# Heavy- and light-chain mutations at the NAA38 interface

The target is N-alpha-acetyltransferase 38, NatC auxiliary subunit, from Schizosaccharomyces.

Target sequence: MENGEILLTSWLNRSVHIEIFDERKFIGKFLCTDREGAAILSNTTEYNKGFSRALGLVVIPGKHIKSFSVRA

Starting antibody Fv, numbered sequentially along each chain: VH: QVQLQESGPGLVKPSETLSLTCTVSGYSDIDGPLWGWIRQPPGKGLEWIGSILSSRNLLYNPSLKTRVTISVDTSKNQFSLKLSSVTAADTAVYYCARTDVTIRFRSGLIQPMFYIWGQGTMVTVSS VL: QSALTQPPSASGSPGQSVTISCTGTSSDFGGDSLFSWYQQHPGKAPKLMIYENSERPSGVPDRFSGSKSGNTASLTVSGLQAEDEADYYCSSITSSNNTVFGGGTKLTVL

A model of the two together, with the target as the first chain:
């Protein structure tokens, strides 16, 4: 988590793609993180088994995050 | 429409420093250093040299780490590779590449994925 | 010796399917590993074909598919066409965050 925390904070304000362990995916603007790895996204779209919906502001606890991607 | 172009000398003498520049053109909104260098000796496979994942996170192939420096010049939209003390084994086509990055939270693995490559430039190490 | 092992060659006839394997050592690869596949035609730069084990970038035909079981990744090319004749490299990251490529597989379309 130490190197990952430093890397995550370097990506604040970027569009990110988060997959959680139940296989839902979230794409939004990365606003905030903490030492536990939580992510707060704005303008977030949730993707679930081919369906999508707009959620706005989302808090994703770090313990639920499977993967965190930045797309260049 | 991002385009990458490697440039530098095609011939380098043994024991000297190989120096290459990758120039990025097209999309002007590419922030931050999400880049890599990969090489390929003639007739052989691909070998990762190193990656820049942020201003504070640079990763190098351990077999090359003592000889490799990768740097970024944001004012010129360029990133560069220096490889010191070259031998004939460093003869290869050198590619620069742009990457996406995925962090696997449970393991801490940080996985770049090279989705845009330059054309490659041949560097020969010969006396 | 690469930490990722691929067969040196594979072949198939037009219209058939071919699967190329990529096996990592258990010490460096596990259930959390993500594999990518790159296609390289002679004299050209590699092109990303599969990422995150099974995802295709935009513009890659769906006849290219990827999967993973344990520390073995597979690339399947169905409906083989002459243009699929190329070298294919798998790639992943070791437990020490070092990027590695497999040794490559030359695919021949008969």
């Amino acid at each position: 988590m130490e190197n990952g925390e430093i890397l995550l904070t370097s990506w604040l304000n970027r569009s990110v793609h988060i997959e959680i362990f139940d296989e839902r995916k979230f794409i939004g603007k990365f606003l905030c993180t903490d030492r536990e790895g939580a992510a707060i996204l704005s303008n977030t779209t949730e993707y679930n088994k081919g369906f999508s919906r707009a959620l706005g502001l989302v808090v994703i606890p770090g313990k639920h995050i499977k993967s965190f991607s930045v797309r260049a | 429409q991002v385009q990458l172009q490697e440039s530098g000398p095609g011939l380098v003498k043994p024991s000297e420093t190989l120096s290459l520049t990758c120039t990025v053109s097209g999309y002007s909104d590419i922030d931050g250093p999400l880049w890599g260098w990969i090489r390929q000796p003639p007739g052989k496979g691909l070998e990762w040299i190193g990656s820049i994942l942020s201003s504070r996170n640079l990763l190098y192939n351990p077999s090359l780490k003592t000889r490799v420096t990768i740097s970024v010049d944001t004012s010129k939209n360029q990133f560069s590779l220096k490889l010191s003390s070259v031998t004939a084994a460093d003869t290869a086509v050198y590619y620069c590449a742009r990457t996406d990055v995925t962090i696997r939270f449970r393991s801490g693995l940080i996985q770049p994925m090279f989705y845009i490559w330059g054309q490659g430039t041949m560097v020969t190490v010969s006396s | 010796q690469s930490a990722l092992t691929q067969p040196p060659s594979a072949s198939g006839s037009p219209g058939q399917s071919v699967t190329i394997s990529c096996t990592g050592t258990s010490s460096d690869f596990g259930g959390d590993s993500l594999f990518s596949w790159y296609q390289q035609h002679p004299g050209k730069a590699p092109k990303l074909m599969i990422y995150e084990n099974s995802e295709r970038p935009s513009g890659v035909p769906d006849r290219f598919s990827g999967s993973k079981s344990g520390n073995t990744a597979s690339l399947t090319v169905s409906g083989l066409q002459a243009e699929d004749e190329a070298d294919y490299y798998c790639s992943s990251i070791t437990s020490s965050n070092n990027t590695v490529f497999g040794g490559g597989t030359k695919l021949t379309v008969l």

Every structure and every outcome below is computed by a structure prediction model; none has been tested at the bench.

## CDR-H1, CDR-H2 and the CDR-H3 strand

The first variant carries H:G32E and H:L34N in CDR-H1 and H:F105I in CDR-H3. The prefixes H: and L: mark the antibody chains, and residues without a prefix belong to the target. In the template, H:G32 only grazes R14, H:L34 lies against W11, V70 and A72, and H:F105 covers L8, G37, I65 and F68 while its backbone hydrogen-bonds with the backbone of K66. Predicted affinity is far lower, and the template stands. The model finds no dependable placement for the three new residues, so the contacts cannot say which mutation matters. Polar N in place of L beside a largely nonpolar patch is one plausible contributor.

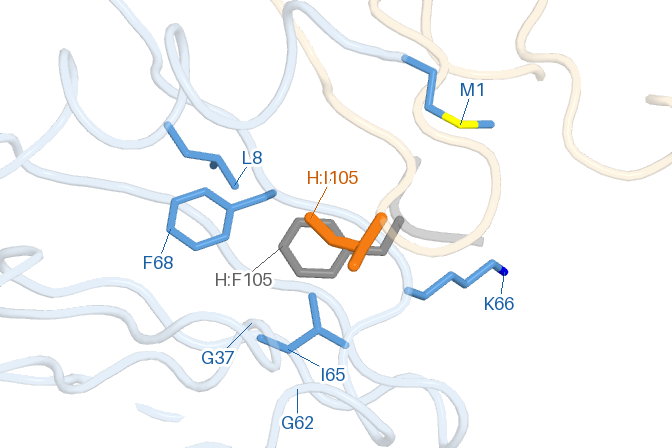
Close-up of H:F105I, with the old side chain in gray, the new one in orange and target residues including L8, I65, K66 and F68 in blue. Dashes in these pictures mark polar contacts in a single prediction; the discussion ignores those that don't recur across predictions.

The next variant combines H:N57G in CDR-H2 with H:T99V in CDR-H3. H:N57 lightly touches N3 and L7 on the target's helical face, and H:T99 brushes A72. Predicted binding is essentially unchanged, so the template is kept. G57 still grazes L7, V99 has no lasting contact, and two neighbors lose ground: H:I103 leaves L7 and H:Y115 leaves A72. The replaced side chains contributed little contact to begin with, which probably explains the small effect.

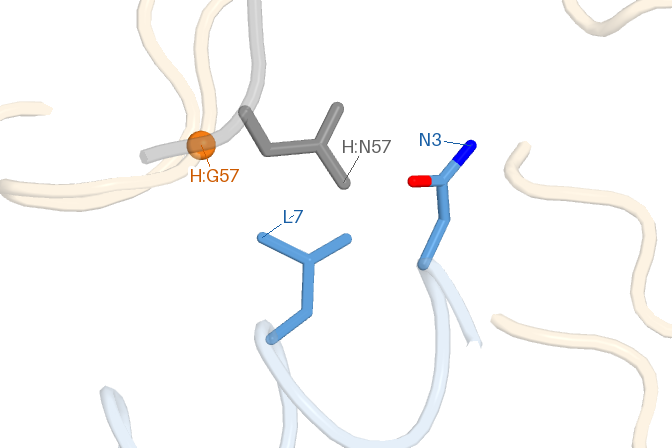
Close-up of H:N57G near target residues N3 and L7.

Three CDR-H3 mutations come together in the next variant: H:V101F, H:I103F and H:F105I. H:V101 rests on W11, H:I103 fills the space between L7, L8 and W11, and H:F105 has the contacts described above. The backbones of all three pair with the target strand, at V70, F68 and K66 respectively. The modelled interaction becomes much weaker, and the template stays. F101 keeps its contacts, but F103 gives up L7 and W11 for G4, and I105 retains only I65, without the backbone bond to K66. The bulk of F at 103 may fit this space poorly, although the three effects cannot be separated.

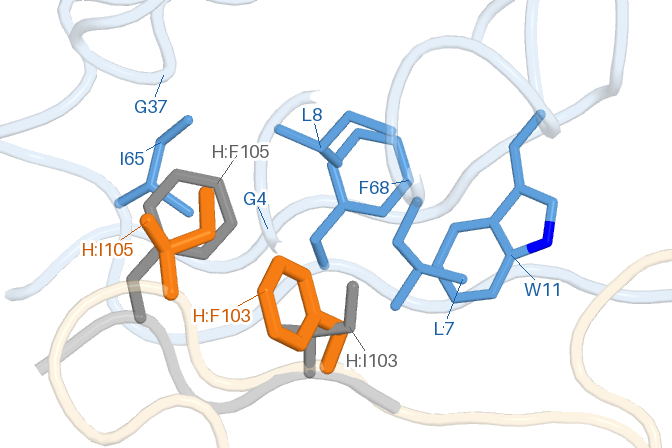
Close-up of H:I103F and H:F105I, with L7, L8, W11, I65 and F68 among the target residues drawn.

## The CDR-H2 edge and the CDR-H3 core

H:S54A and H:T99K form the next variant. H:S54 makes slight contact with L7 and S10, and H:T99 skims A72. Together they are predicted to destabilize the complex strongly, and the template is retained. Neither new residue is placed reliably. Since T99V is tolerated in an earlier variant, the positive charge of K, next in sequence to H:R98, is a possible problem, but S54A could equally be responsible.

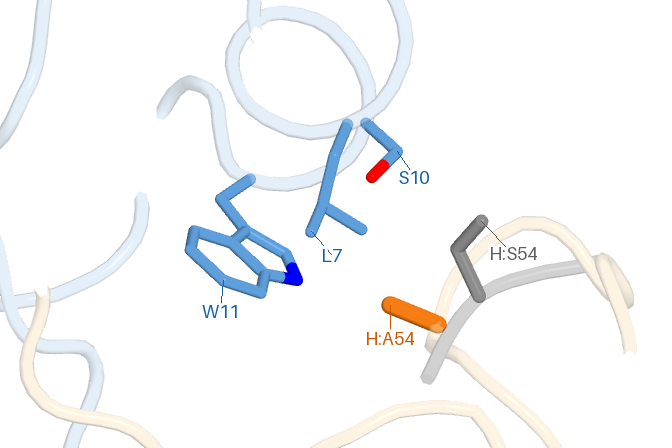
Close-up of H:S54A, with the variant laid onto the earlier design's pose, near L7, S10 and W11.

The following variant joins H:N57L in CDR-H2 with H:I103L and H:P112L in CDR-H3. H:N57 has only light contact with N3 and L7, H:I103 sits against L7, L8 and W11, and H:P112 does not reach the target. Predicted binding is improved, and this variant becomes the template. L57 now rests firmly on N3 and L7, while L103 contacts G4, L8 and W11 and keeps its backbone bond to F68. L112 remains clear of the target. H:T102 gains a hydrogen bond to R71, and H:Y115 loses A72. A nonpolar side chain beside L7 likely suits position 57, but the gain belongs to the group.

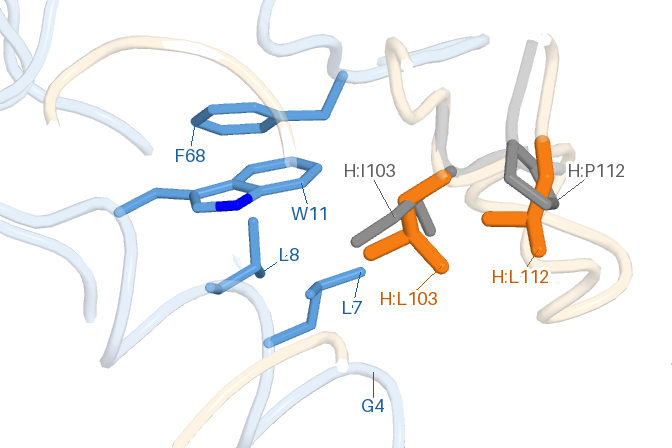
Close-up of H:I103L and H:P112L, with target residues G4, L7, L8, W11 and F68.

## The rim near R14 and K66

The next variant has H:D31F in CDR-H1 plus H:R104G and H:G108S in CDR-H3. The backbone of H:D31 hydrogen-bonds to R14, H:R104 skims K66 and S67, and H:G108 is out of reach. Predicted affinity holds level, so the template does not change. F31 keeps the backbone bond and adds side-chain contact with R14; G104 and S108 behave much like the residues they replace. Elsewhere, H:F105 loses L8, and L:E52 comes near E19, which has the same charge. These small shifts may offset one another.

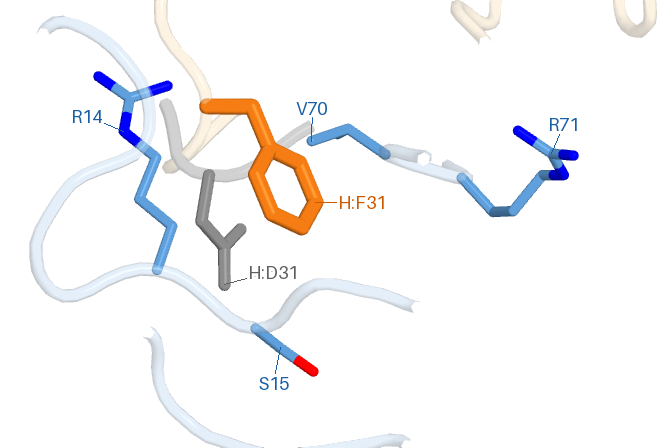
Close-up of H:D31F, with target residues R14, S15, V70 and R71.

H:R104K is tested alone. As before, H:R104 touches K66 and S67 only lightly. The modelled interaction is neither stronger nor weaker, and the template remains. K104 adds a faint touch to M1, while H:M113 loses its contact with R71. The substitution preserves the positive charge, which fits the flat result.

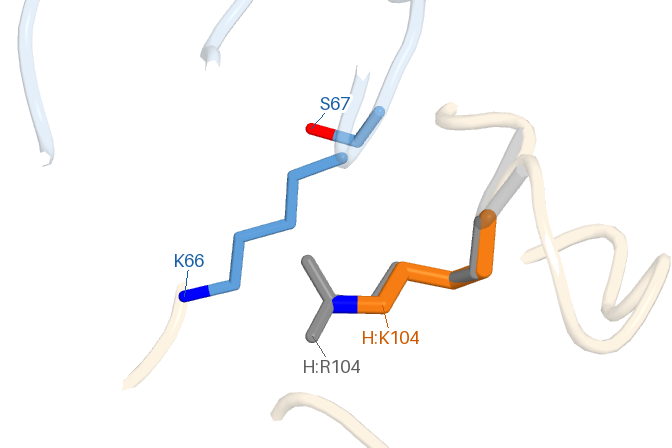
Close-up of H:R104K near target residues K66 and S67.

## Position 105 and the F68 strand

Now H:F105I stands by itself. In the current template, H:F105 covers L8, G37, I65 and F68 and is backbone-bonded to K66. Predicted affinity rises, and the variant becomes the template. I105 keeps the backbone bond and lies against K66 and F68, giving up L8, G37 and I65; L:E52 again approaches E19. Fewer contacts do not explain a gain, though a smaller side chain may fit with less crowding. The same mutation sits in two weaker groups above, so its benefit may depend on its surroundings.

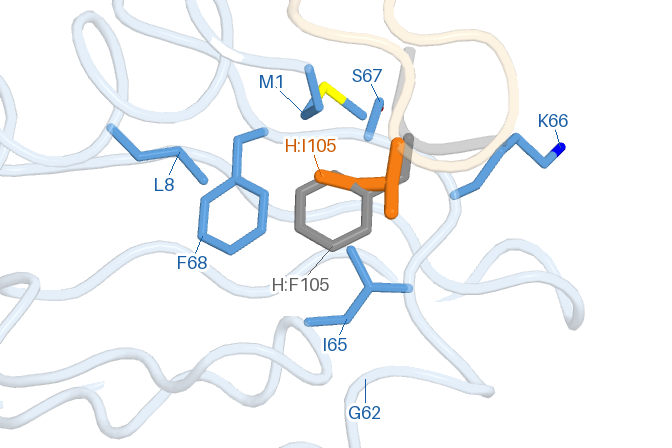
Close-up of H:F105I, with L8, I65, K66 and F68 among the target residues drawn.

The next variant pairs H:R56E in CDR-H2 with H:R104I in CDR-H3. H:R56 grazes I6, and H:R104 grazes K66 and S67. This pair is predicted to stabilize the complex, and it is carried forward as the template. Yet both new residues make the same slight contacts as the old ones. Removing positive charge near K66 could help, but R104G also does so without a gain in its group, so the cause stays open.

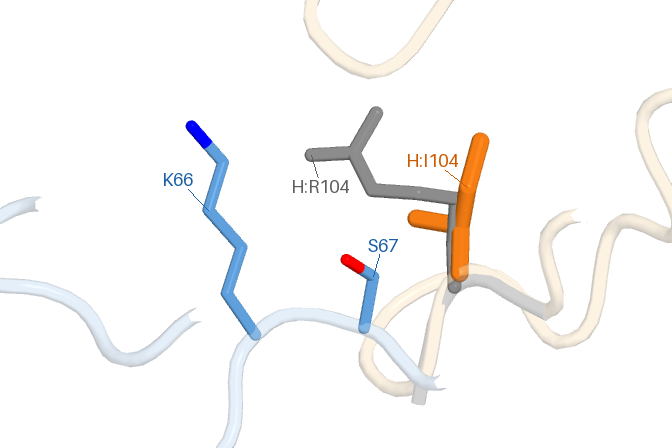
Close-up of H:R104I near target residues K66 and S67.

H:T102R and H:I105F come next. H:T102 hydrogen-bonds to S69 and R71, and H:I105 rests on K66 and F68 with its backbone bonded to K66. Predicted affinity falls sharply, and the template stands. R102 lies against S67 and S69 and bonds to both but loses R71, while F105 recovers G37 and I65 and adds G62. Nearby, H:R98 and H:D100 lose their contacts with A72, and the backbone bond between H:V101 and V70 disappears. A long, positively charged R may disturb this closely packed stretch, though I105F may share the cost.

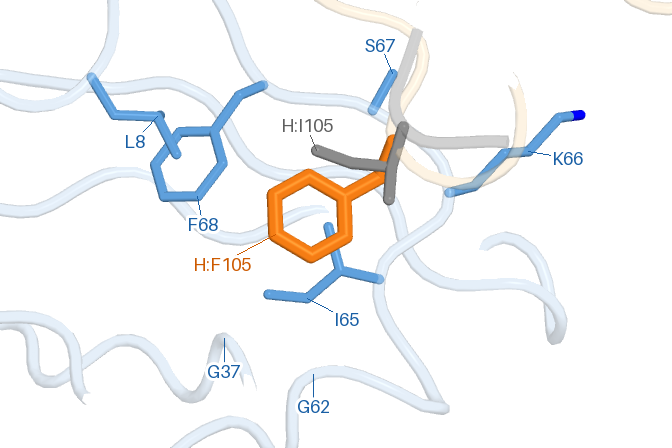
Close-up of H:I105F, with L8, G37, I65, K66 and F68 among the target residues drawn.

## The R71 corner and the light chain

The next variant contains H:L53F in CDR-H2, H:D100K in CDR-H3 and L:Y51F in the light-chain framework. H:L53 touches L7 and S10 lightly, H:D100 lies against R71 and its side chain hydrogen-bonds to the backbone of A72, and L:Y51 rests on R71. Predicted binding is reduced, and the template is kept. F53 settles onto L7, but K100 loses the bond to A72, L:F51 leaves R71, and L:E52 loses its salt bridge with R71. Placing positive K beside positive R71 is a likely handicap, not isolated here.

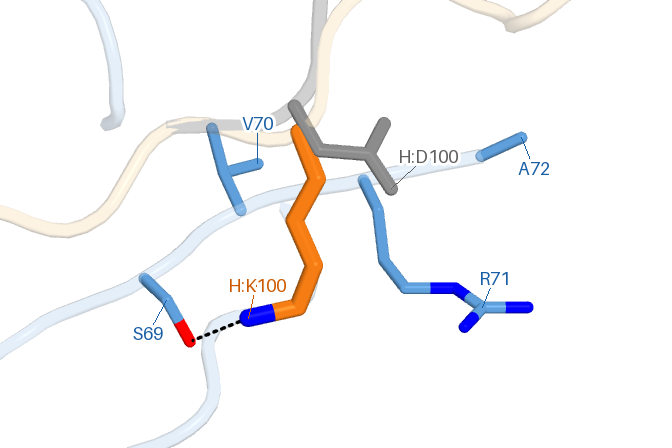
Close-up of H:D100K, with target residues S69, V70, R71 and A72.

H:L53R, H:E56S and L:E55Y make up the following variant. H:L53 has slight contact with L7 and S10, H:E56 grazes I6, and L:E55 forms a salt bridge with K25. The complex is predicted to be much less stable, and the template stays. R53 bonds to S10 but comes close to R14, of like charge, and Y55 replaces the salt bridge with a hydrogen bond and contact to K25. H:D29 gains a salt bridge with R14, but H:D31, H:R98 and H:D100 lose contacts with R14, A72 and R71. Repulsion between R53 and R14 may contribute.

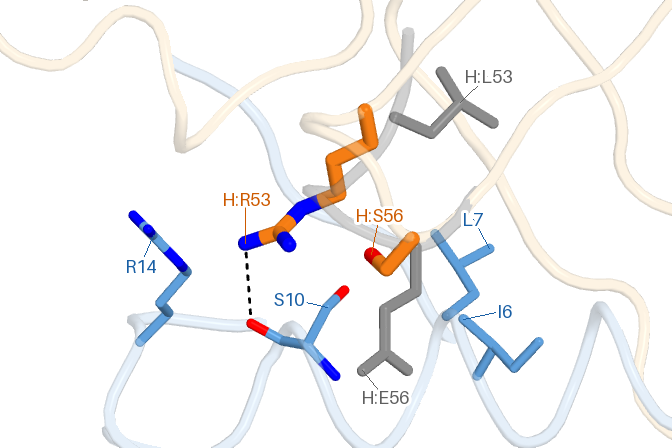
Close-up of H:L53R and H:E56S, with target residues I6, L7, S10 and R14.

## The W11 center

H:S54D and H:L103V appear together. H:S54 skims I6 and S10, while H:L103 sits against G4, L8 and W11. The modelled interaction is far weaker, and the template remains. D54 rests on S10, but V103 keeps only W11 and the backbone bond to F68. The shorter V probably leaves G4 and L8 less well covered; the share due to D54 is unknown.

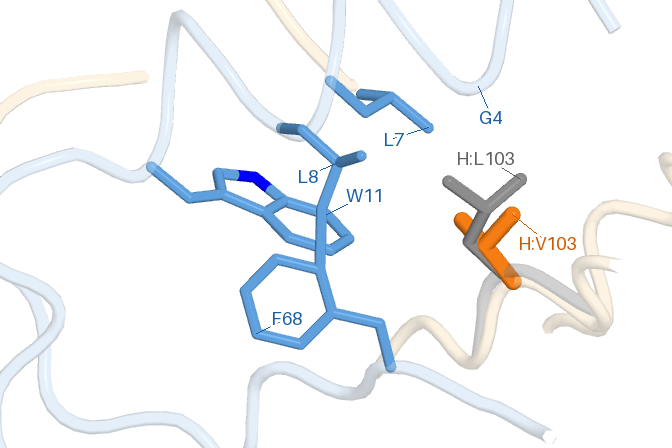
Close-up of H:L103V, with target residues G4, L7, L8, W11 and F68.

The next variant holds H:I30T in CDR-H1 and H:V101S in CDR-H3. H:I30 brushes R14; H:V101 lies on W11 and pairs with V70 through its backbone. Predicted affinity is lower, and the template is unchanged. T30 still brushes R14, whereas S101 has only faint contacts and no backbone bond to V70. The hydrogen bonds from H:D100 to A72 and from H:T102 to S69 are lost too. Small, polar S is likely a poorer partner for W11 than V.

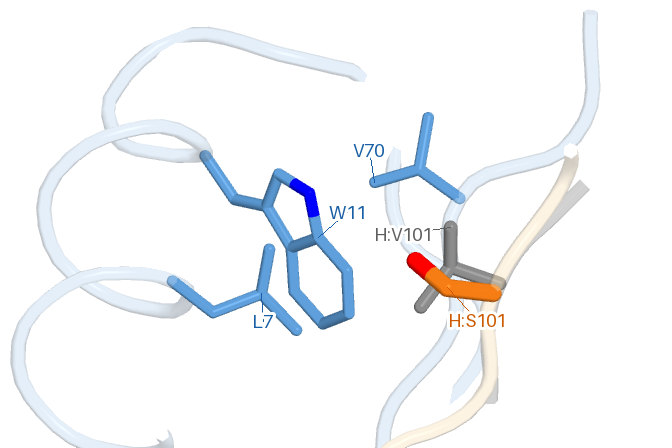
Close-up of H:V101S, with target residues L7, W11 and V70.

## Positions away from the target

H:T99V in CDR-H3 is combined with L:D28E in CDR-L1. Neither original residue has lasting contact with the target. Predicted binding is improved, and the variant becomes the template. The new residues do not touch the target either, so the contacts leave this gain unexplained.

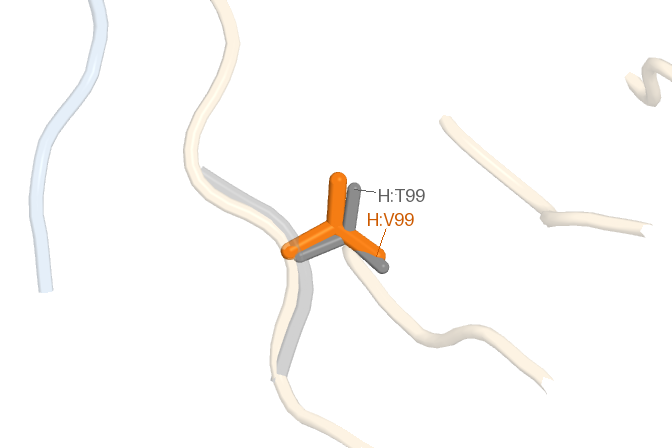
Close-up of H:T99V, with no target residue close enough to be drawn.

This last variant is the best overall, with predicted affinity far higher than that of the starting antibody.

Final antibody Fv: VH: QVQLQESGPGLVKPSETLSLTCTVSGYSDIDGPLWGWIRQPPGKGLEWIGSILSSELLLYNPSLKTRVTISVDTSKNQFSLKLSSVTAADTAVYYCARVDVTLIIRSGLIQLMFYIWGQGTMVTVSS VL: QSALTQPPSASGSPGQSVTISCTGTSSEFGGDSLFSWYQQHPGKAPKLMIYENSERPSGVPDRFSGSKSGNTASLTVSGLQAEDEADYYCSSITSSNNTVFGGGTKLTVL

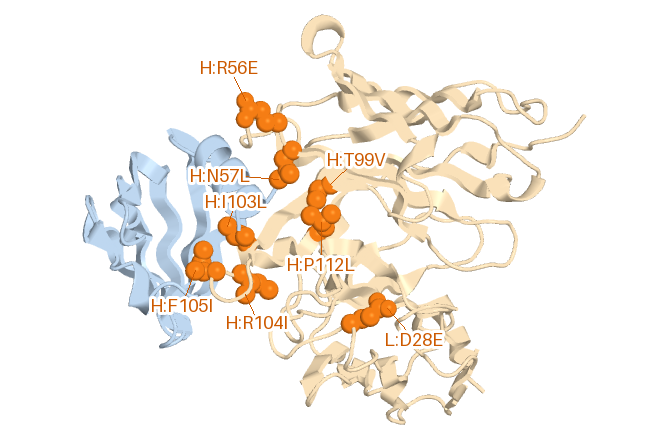
The whole final complex, with the target in pale blue, the binder in pale orange and the side chains that differ from the start as orange spheres.

## What this target wants from a binder

The predictions favor a CDR-H3 that pairs backbone to backbone with K66, F68 and V70 while its side chains cover the helix around W11. Position H:103 favors a mid-sized aliphatic residue, I or L; the groups containing F or V there fare far worse. H:V101 suits W11, and S is a doubtful replacement. At H:105, I outperforms F when tested alone, but only in the later template. H:T102 is best left small and able to hydrogen-bond.

In CDR-H2, L at H:57 offers nonpolar cover for L7 and N3, and H:L53 also rests on L7. H:S54 is best left alone, since both groups that change it fall sharply. H:L34 likewise merits caution.

Charge matters at the edges. R14, K25, K66 and R71 are positive, which favors keeping H:D100 and L:E52 near R71 and L:E55 near K25. New positive charge at H:53, H:99, H:100 or H:102 appears only in groups that lose predicted affinity, though none is isolated. H:104 is more forgiving: K is neutral alone, G is neutral in a group, and I arrives with a gain shared with H:R56E.